The target is the bacterial UPF0251 protein GX480_07090.

Target sequence: MPRRKKCRRVGFIPSNQLFYPQNHSEEEVTLQIEEVEAIRLSDLEQMEQNEAAEMMNISRGTFQRIIKSARQKVADALINGKTIHIGGGHFELAEGGQGMCRRRRFRGGRG

Starting minibinder: MSEEEKISAAELKELAKKAAEEAKEKGQPGELFDILLASLATTLAENFPKEEAEKLFQKAVKRWTGS

Folding the sequences together gives this model.
């Protein structure tokens, strides 16, 4: 049986991966997909940290590190007018899944 | 003289929701801006007095929406 590593679950991926302020500079801040999800759950949806960590399939300690980093990066970019690049991270999309990282279905040679 | 009144994270997040709706009307990626502005509001409310937090927030919104 395929063995799965623990995946970080996200429910949202922006369609654009580069976001520019009106007077953008050469400076850039990179937000990982997981960082966007953490602030979405905590700061937008106002979830408690334990619940948000469960939704992302990570420990509370990992969630705390992600949210702290995310908040610092966002404030820096928005206030100082730095381009935001969305990318990186270790995650899976919840979309198309049934709340699991991967299903265990074998569809070997089908005629 | 401005009144020294504390702004809660909830009040600043309400401003963020209004700004995100305006950004959507102007063609900005609304879902991302909802998230980013809520995060900024949380950070500003925790770290700055009301007047400064609102000033910084509005400056950021203008910088990113052109309004």

Every structure and every effect on binding here is a computer prediction, not a measurement.

Problem: Which binds more strongly, the binder mutant K13I/I35T or its parent, the starting design?

Solution: Neither; they are predicted to be equivalent, so the parent stays. Position 13 trades a hydrogen bond to the backbone of target D43 for contact with target Q46. The smaller T35 keeps target I39 and R40 but loses F12 and V36. A gain could be masking a loss.

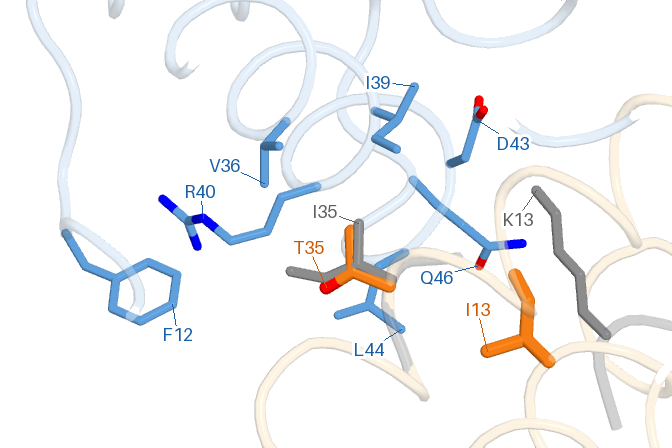
K13I/I35T near target F12, V36, I39, R40, D43 and Q46, with old side chains gray, new ones orange and target residues blue. In every panel, a dashed line is a polar contact in that particular model; the text follows the consensus of the predictions, so the two can differ.

Problem: Should we worry that P29Y might wreck binding?

Solution: No, it is predicted to enhance it. In this binder loop, tyrosine rests against target F19 as proline does, and adds a hydrogen bond to the backbone of target Y20, which proline's side chain cannot make. Binder E46 also gains a salt bridge with target R71. This mutant becomes the parent.

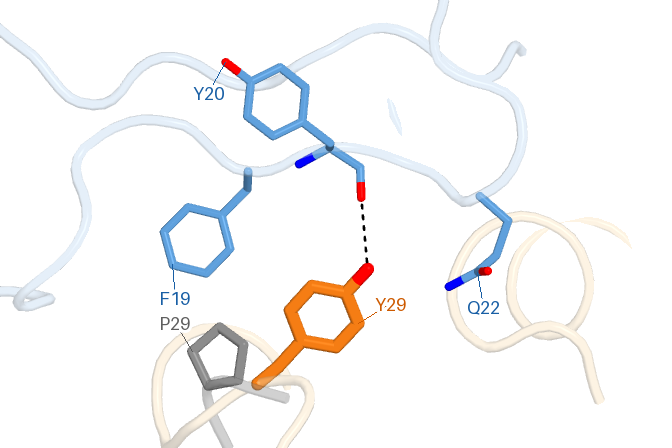
P29Y beside target F19, Y20 and Q22.

Problem: Would K13R/R63I compromise the binder's hold?

Solution: Unlikely; the modelled hold tightens, and both changes are kept. In helix 1, R13 lies against target Q46, whereas lysine contacts target D43. In helix 3, I63 retains a backbone hydrogen bond with target Q22 but gives up target I79, N80 and G81. This mutant alone cannot divide the credit.

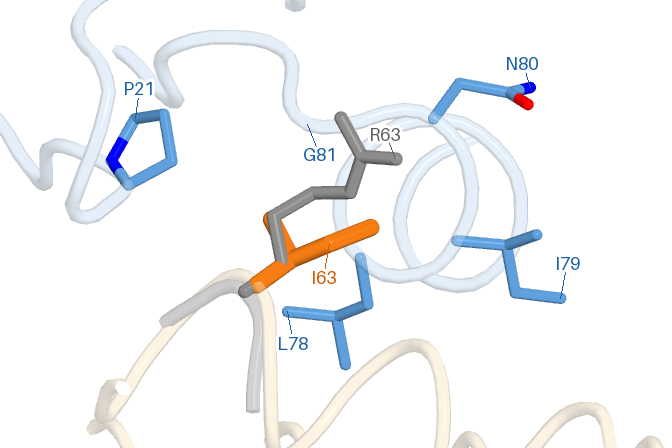
R63I near target P21, I79, N80 and G81.

Problem: Does R13K/L37K weaken or strengthen the association?

Solution: It is predicted to weaken it. K13 has no lasting target contact, and K37 in helix 2, like leucine, only grazes target L78. Binder Y29 also loses its hydrogen bond to target Y20. Either change could be responsible, and neither is kept.

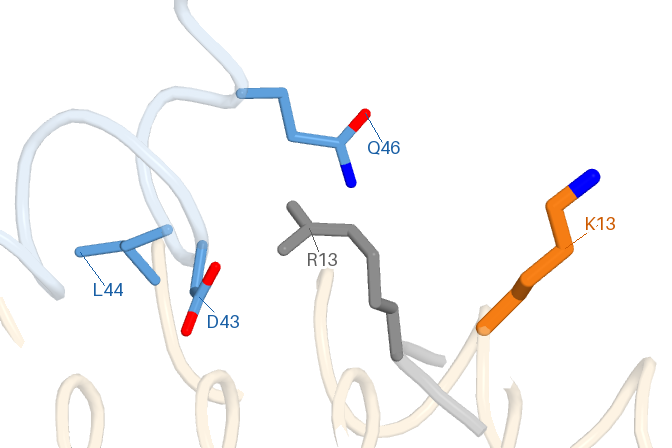
R13K near target D43, L44 and Q46.

Problem: Does the R13S mutant hold the target more tightly?

Solution: Seemingly not; its computed grip loosens, and R13 stays. Serine is probably too short to reach target Q46, and a new contact between binder A38 and target D43 does not compensate.

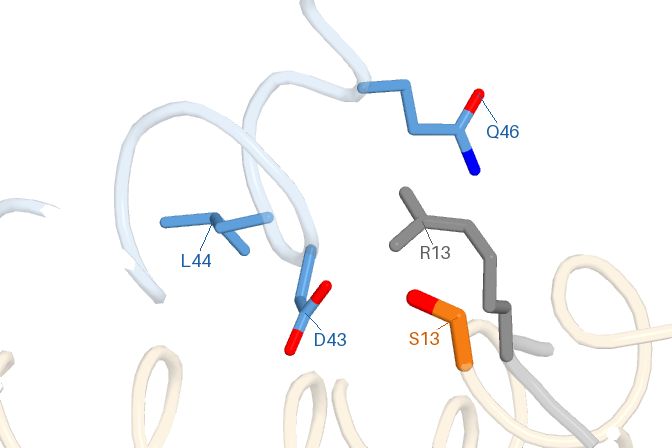
R13S near target D43, L44 and Q46.

Problem: How does A60L rank against the parent?

Solution: The parent is predicted to bind far more strongly and is retained. Its A60, in helix 3, nestles against target L78 and I79. The mutant cannot be placed reliably on the target, so there are no new contacts to interpret; leucine may simply be too large.

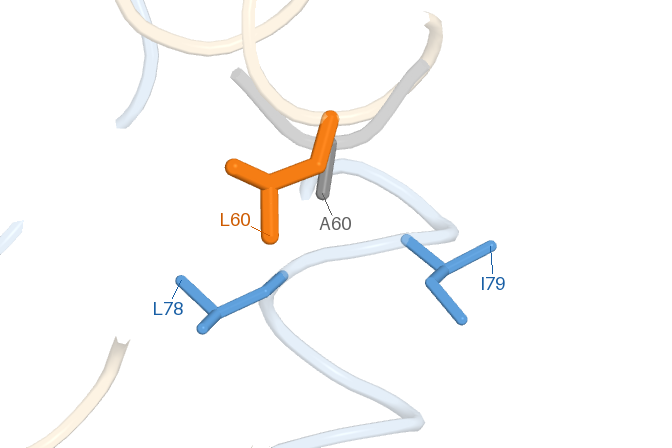
A60L beside target L78 and I79.

Problem: Is there reason to fear that L37F harms binding?

Solution: Yes, binding is predicted to worsen, so L37 remains. Phenylalanine presses on target L78, which leucine only brushes, while binder L32 loses target V36. The ring may shift helix 2, but the contacts offer no clear explanation.

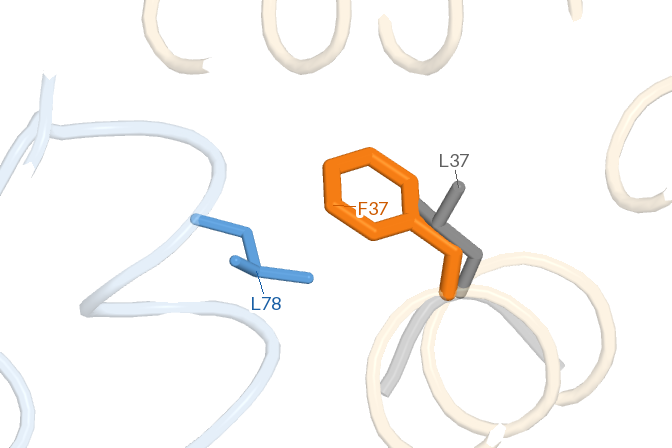
L37F beside target L78.

Problem: Is A38V/S39P likely to undermine the hold on the target?

Solution: Yes, severely in the prediction, and both changes are dropped. V38 touches target D43 as well as L44, but P39 loses serine's hydrogen bond to target D43. Binder E31, L32 and I35 also shed contacts. Proline plausibly distorts helix 2, though its effect cannot be separated from valine's.

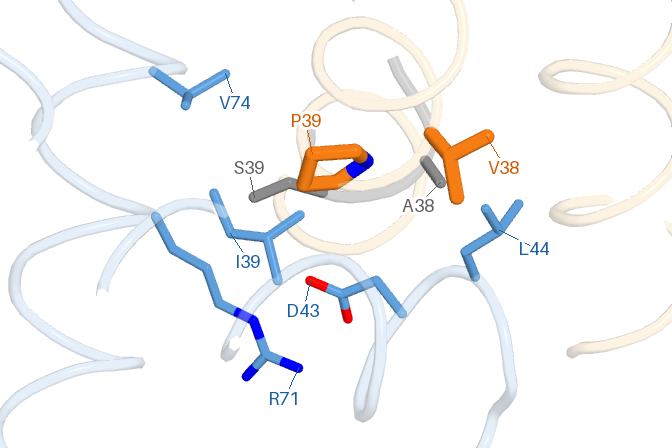
A38V/S39P near target I39, D43, L44, R71 and V74.

Problem: Does E31Y strengthen or weaken the association?

Solution: It strengthens the modelled association and joins the parent. Early in helix 2, glutamate touches only target F12, while tyrosine also reaches target R40 and L44. A broad aromatic ring probably covers these hydrophobic side chains and the arginine's flank better than a carboxylate can.

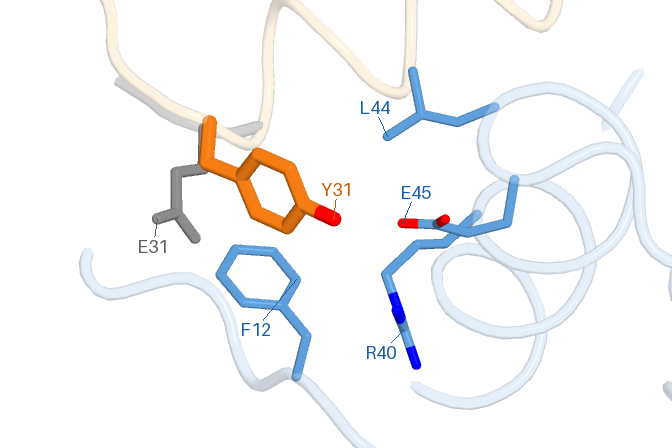
E31Y beside target F12, R40 and L44.

Problem: Does W64F give a tighter grip?

Solution: Apparently not; the predicted grip loosens, and W64 stays. This helix 3 tryptophan lies among target F19, Y20, P21, L78, K82 and I84, and hydrogen-bonds to the backbone of target L78. Phenylalanine picks up target A77 and G81 but loses K82, I84 and that bond. Both tryptophan's size and its ring NH probably matter.

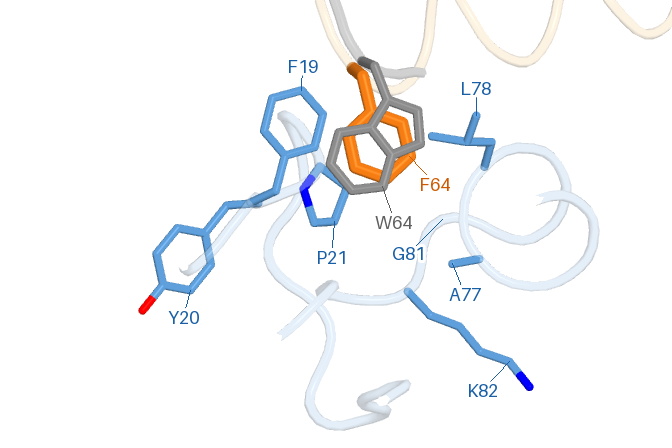
W64F among target F19, Y20, P21, L78 and K82.

Problem: Which is the stronger binder, R13M or the parent?

Solution: The parent, by prediction, so it stands. Its R13 both leans on target Q46 and hydrogen-bonds to it, whereas methionine finds no stable partner. Length alone seems insufficient to replace arginine.

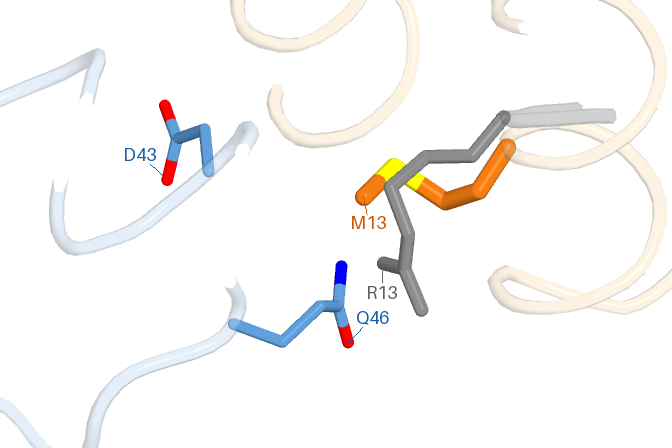
R13M near target D43 and Q46.

Problem: Should we be concerned that K17R spoils binding?

Solution: No, it seems to leave predicted binding alone, and the parent is unchanged. Neither residue engages the target steadily from this helix 1 position, and the positive charge is preserved.

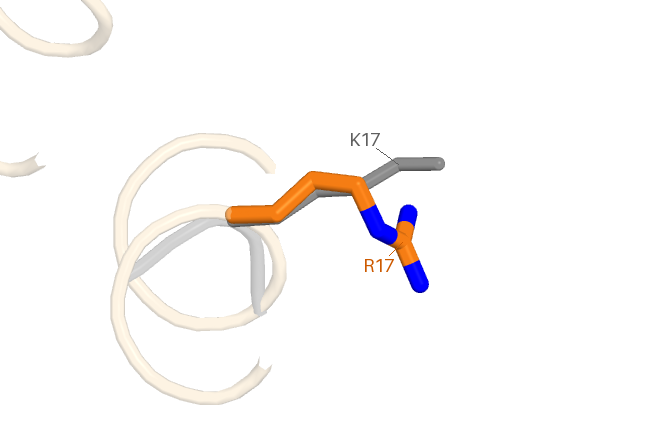
K17R, with no target residue close enough to be drawn.

Problem: Would S39G/W64F compromise the hold?

Solution: Yes, the hold is expected to suffer, so neither change is kept. Glycine loses serine's hydrogen bond to target D43 and scarcely meets target I39, while F64 again lacks the bond to target L78. Since W64F is unfavorable alone, glycine's share is uncertain.

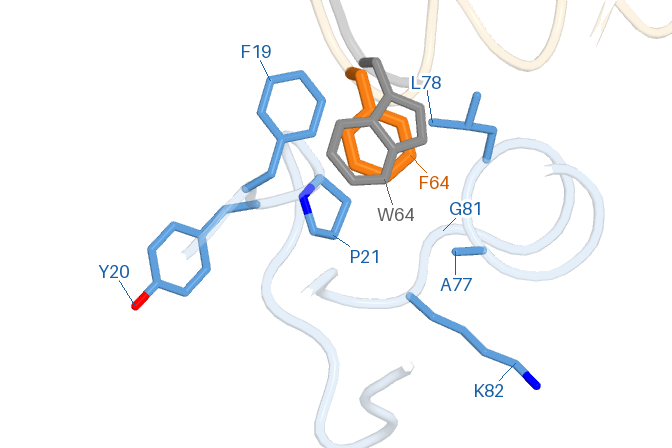
W64F near target F19, P21, A77, L78 and G81.

Problem: Is the association weaker or stronger with G30D/W64F?

Solution: Weaker, as computed, and the parent stays. In the binder loop, D30 hydrogen-bonds to target N16, where glycine has no steady contact. However, neighboring Y29 loses target F19 and Y20, binder E46 loses its salt bridge, and F64 has the same shortcomings as before.

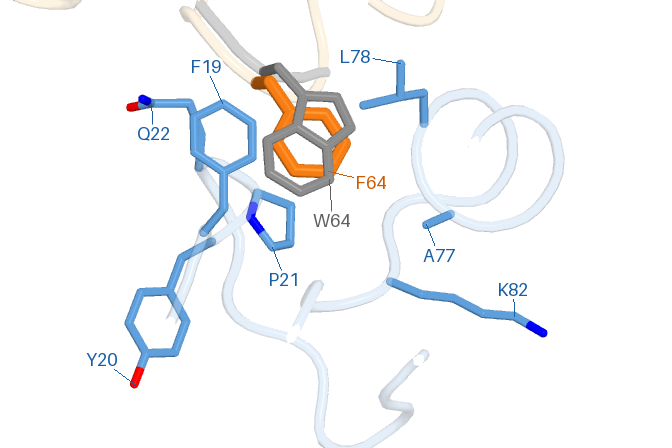
W64F near target F19, Y20, P21, Q22 and L78.

Problem: Does the L36Q mutant cling more tightly?

Solution: Seemingly not; its predicted grip is far looser, so L36 is retained. From helix 2, leucine contacts target F19 and V74. Glutamine keeps V74 and trades F19 for target L31 and I84, while binder Y29 loses its hydrogen bond. Burying a polar amide among hydrophobic side chains is the likely cost.

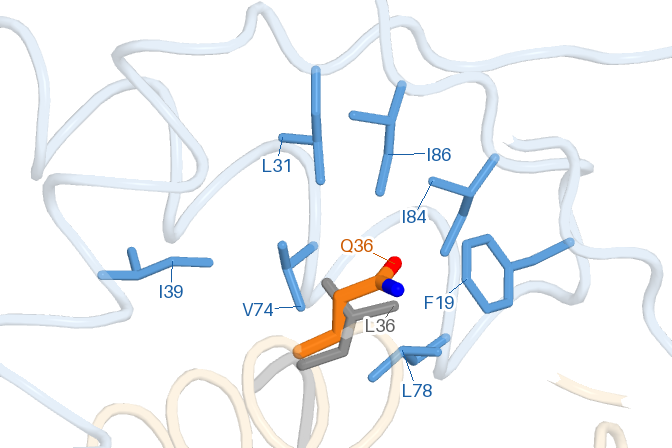
L36Q among target F19, L31, V74 and I84.

Problem: Between K17R/W64F and the parent, which binds more strongly?

Solution: The parent is predicted to, and it remains. R17 again makes no lasting target contact, and F64 again loses target K82, I84 and the hydrogen bond to L78. The single mutants point to W64F as the cause.

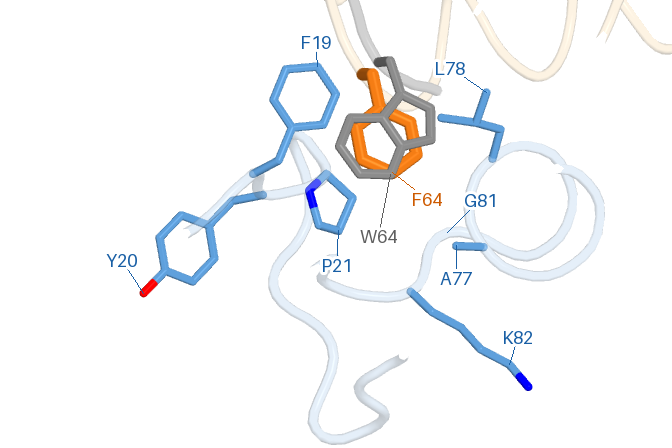
W64F beside target Y20, P21, L78, G81 and K82.

Problem: Should we worry about what I35Y does to binding?

Solution: Yes, binding is predicted to worsen greatly, and I35 stays. In helix 2, isoleucine fits against target F12, V36, I39 and R40. Tyrosine leaves F12 and I39 for target L44, and binder Y31 loses target R40 and L44. Because the smaller threonine is tolerated alongside K13I in the starting design, excess bulk is the likelier problem.

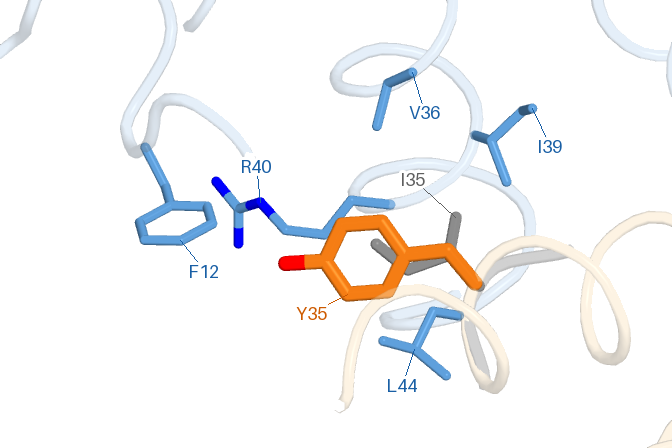
I35Y among target F12, V36, I39, R40 and L44.

The best design overall carries K13R/P29Y/E31Y/R63I. It is predicted to bind far better than the start, with a confidently modelled interface.

Final sequence: MSEEEKISAAELRELAKKAAEEAKEKGQYGYLFDILLASLATTLAENFPKEEAEKLFQKAVKIWTGS

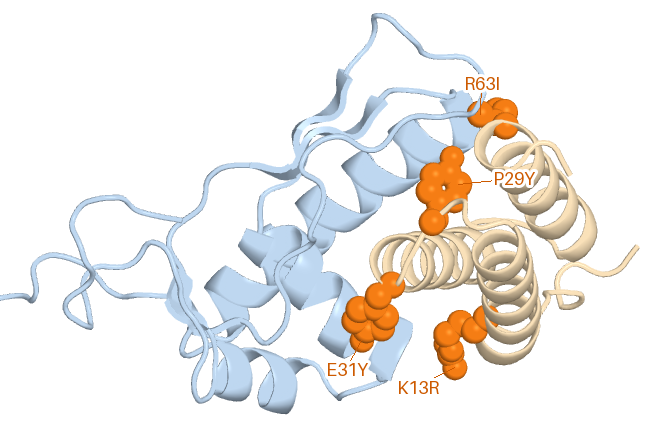
The final complex, with the target pale blue, the binder pale orange and the side chains of K13R/P29Y/E31Y/R63I as orange spheres.

For this target, the predictions favor a closely fitted hydrophobic core. Binder L32, I35, L36 and L40 in helix 2 cover a surface that includes target F19, V36, I39, V74 and L78. Helix 3 supplies a small A60 against target L78 and I79, and a large W64 that both fills space and donates a hydrogen bond.

Around that core, they favor tyrosine at binder position 29 for target F19 and Y20, tyrosine at 31 for target F12, R40 and L44, and arginine at 13 for target Q46. Binder S39 and E46 add polar links to target D43 and R71, though their individual value, like that of binder I63, is untested.

On the binder, the predictions argue against extra bulk at 35, 37 or 60, a polar side chain at 36, a smaller ring at 64 and, probably, proline within helix 2.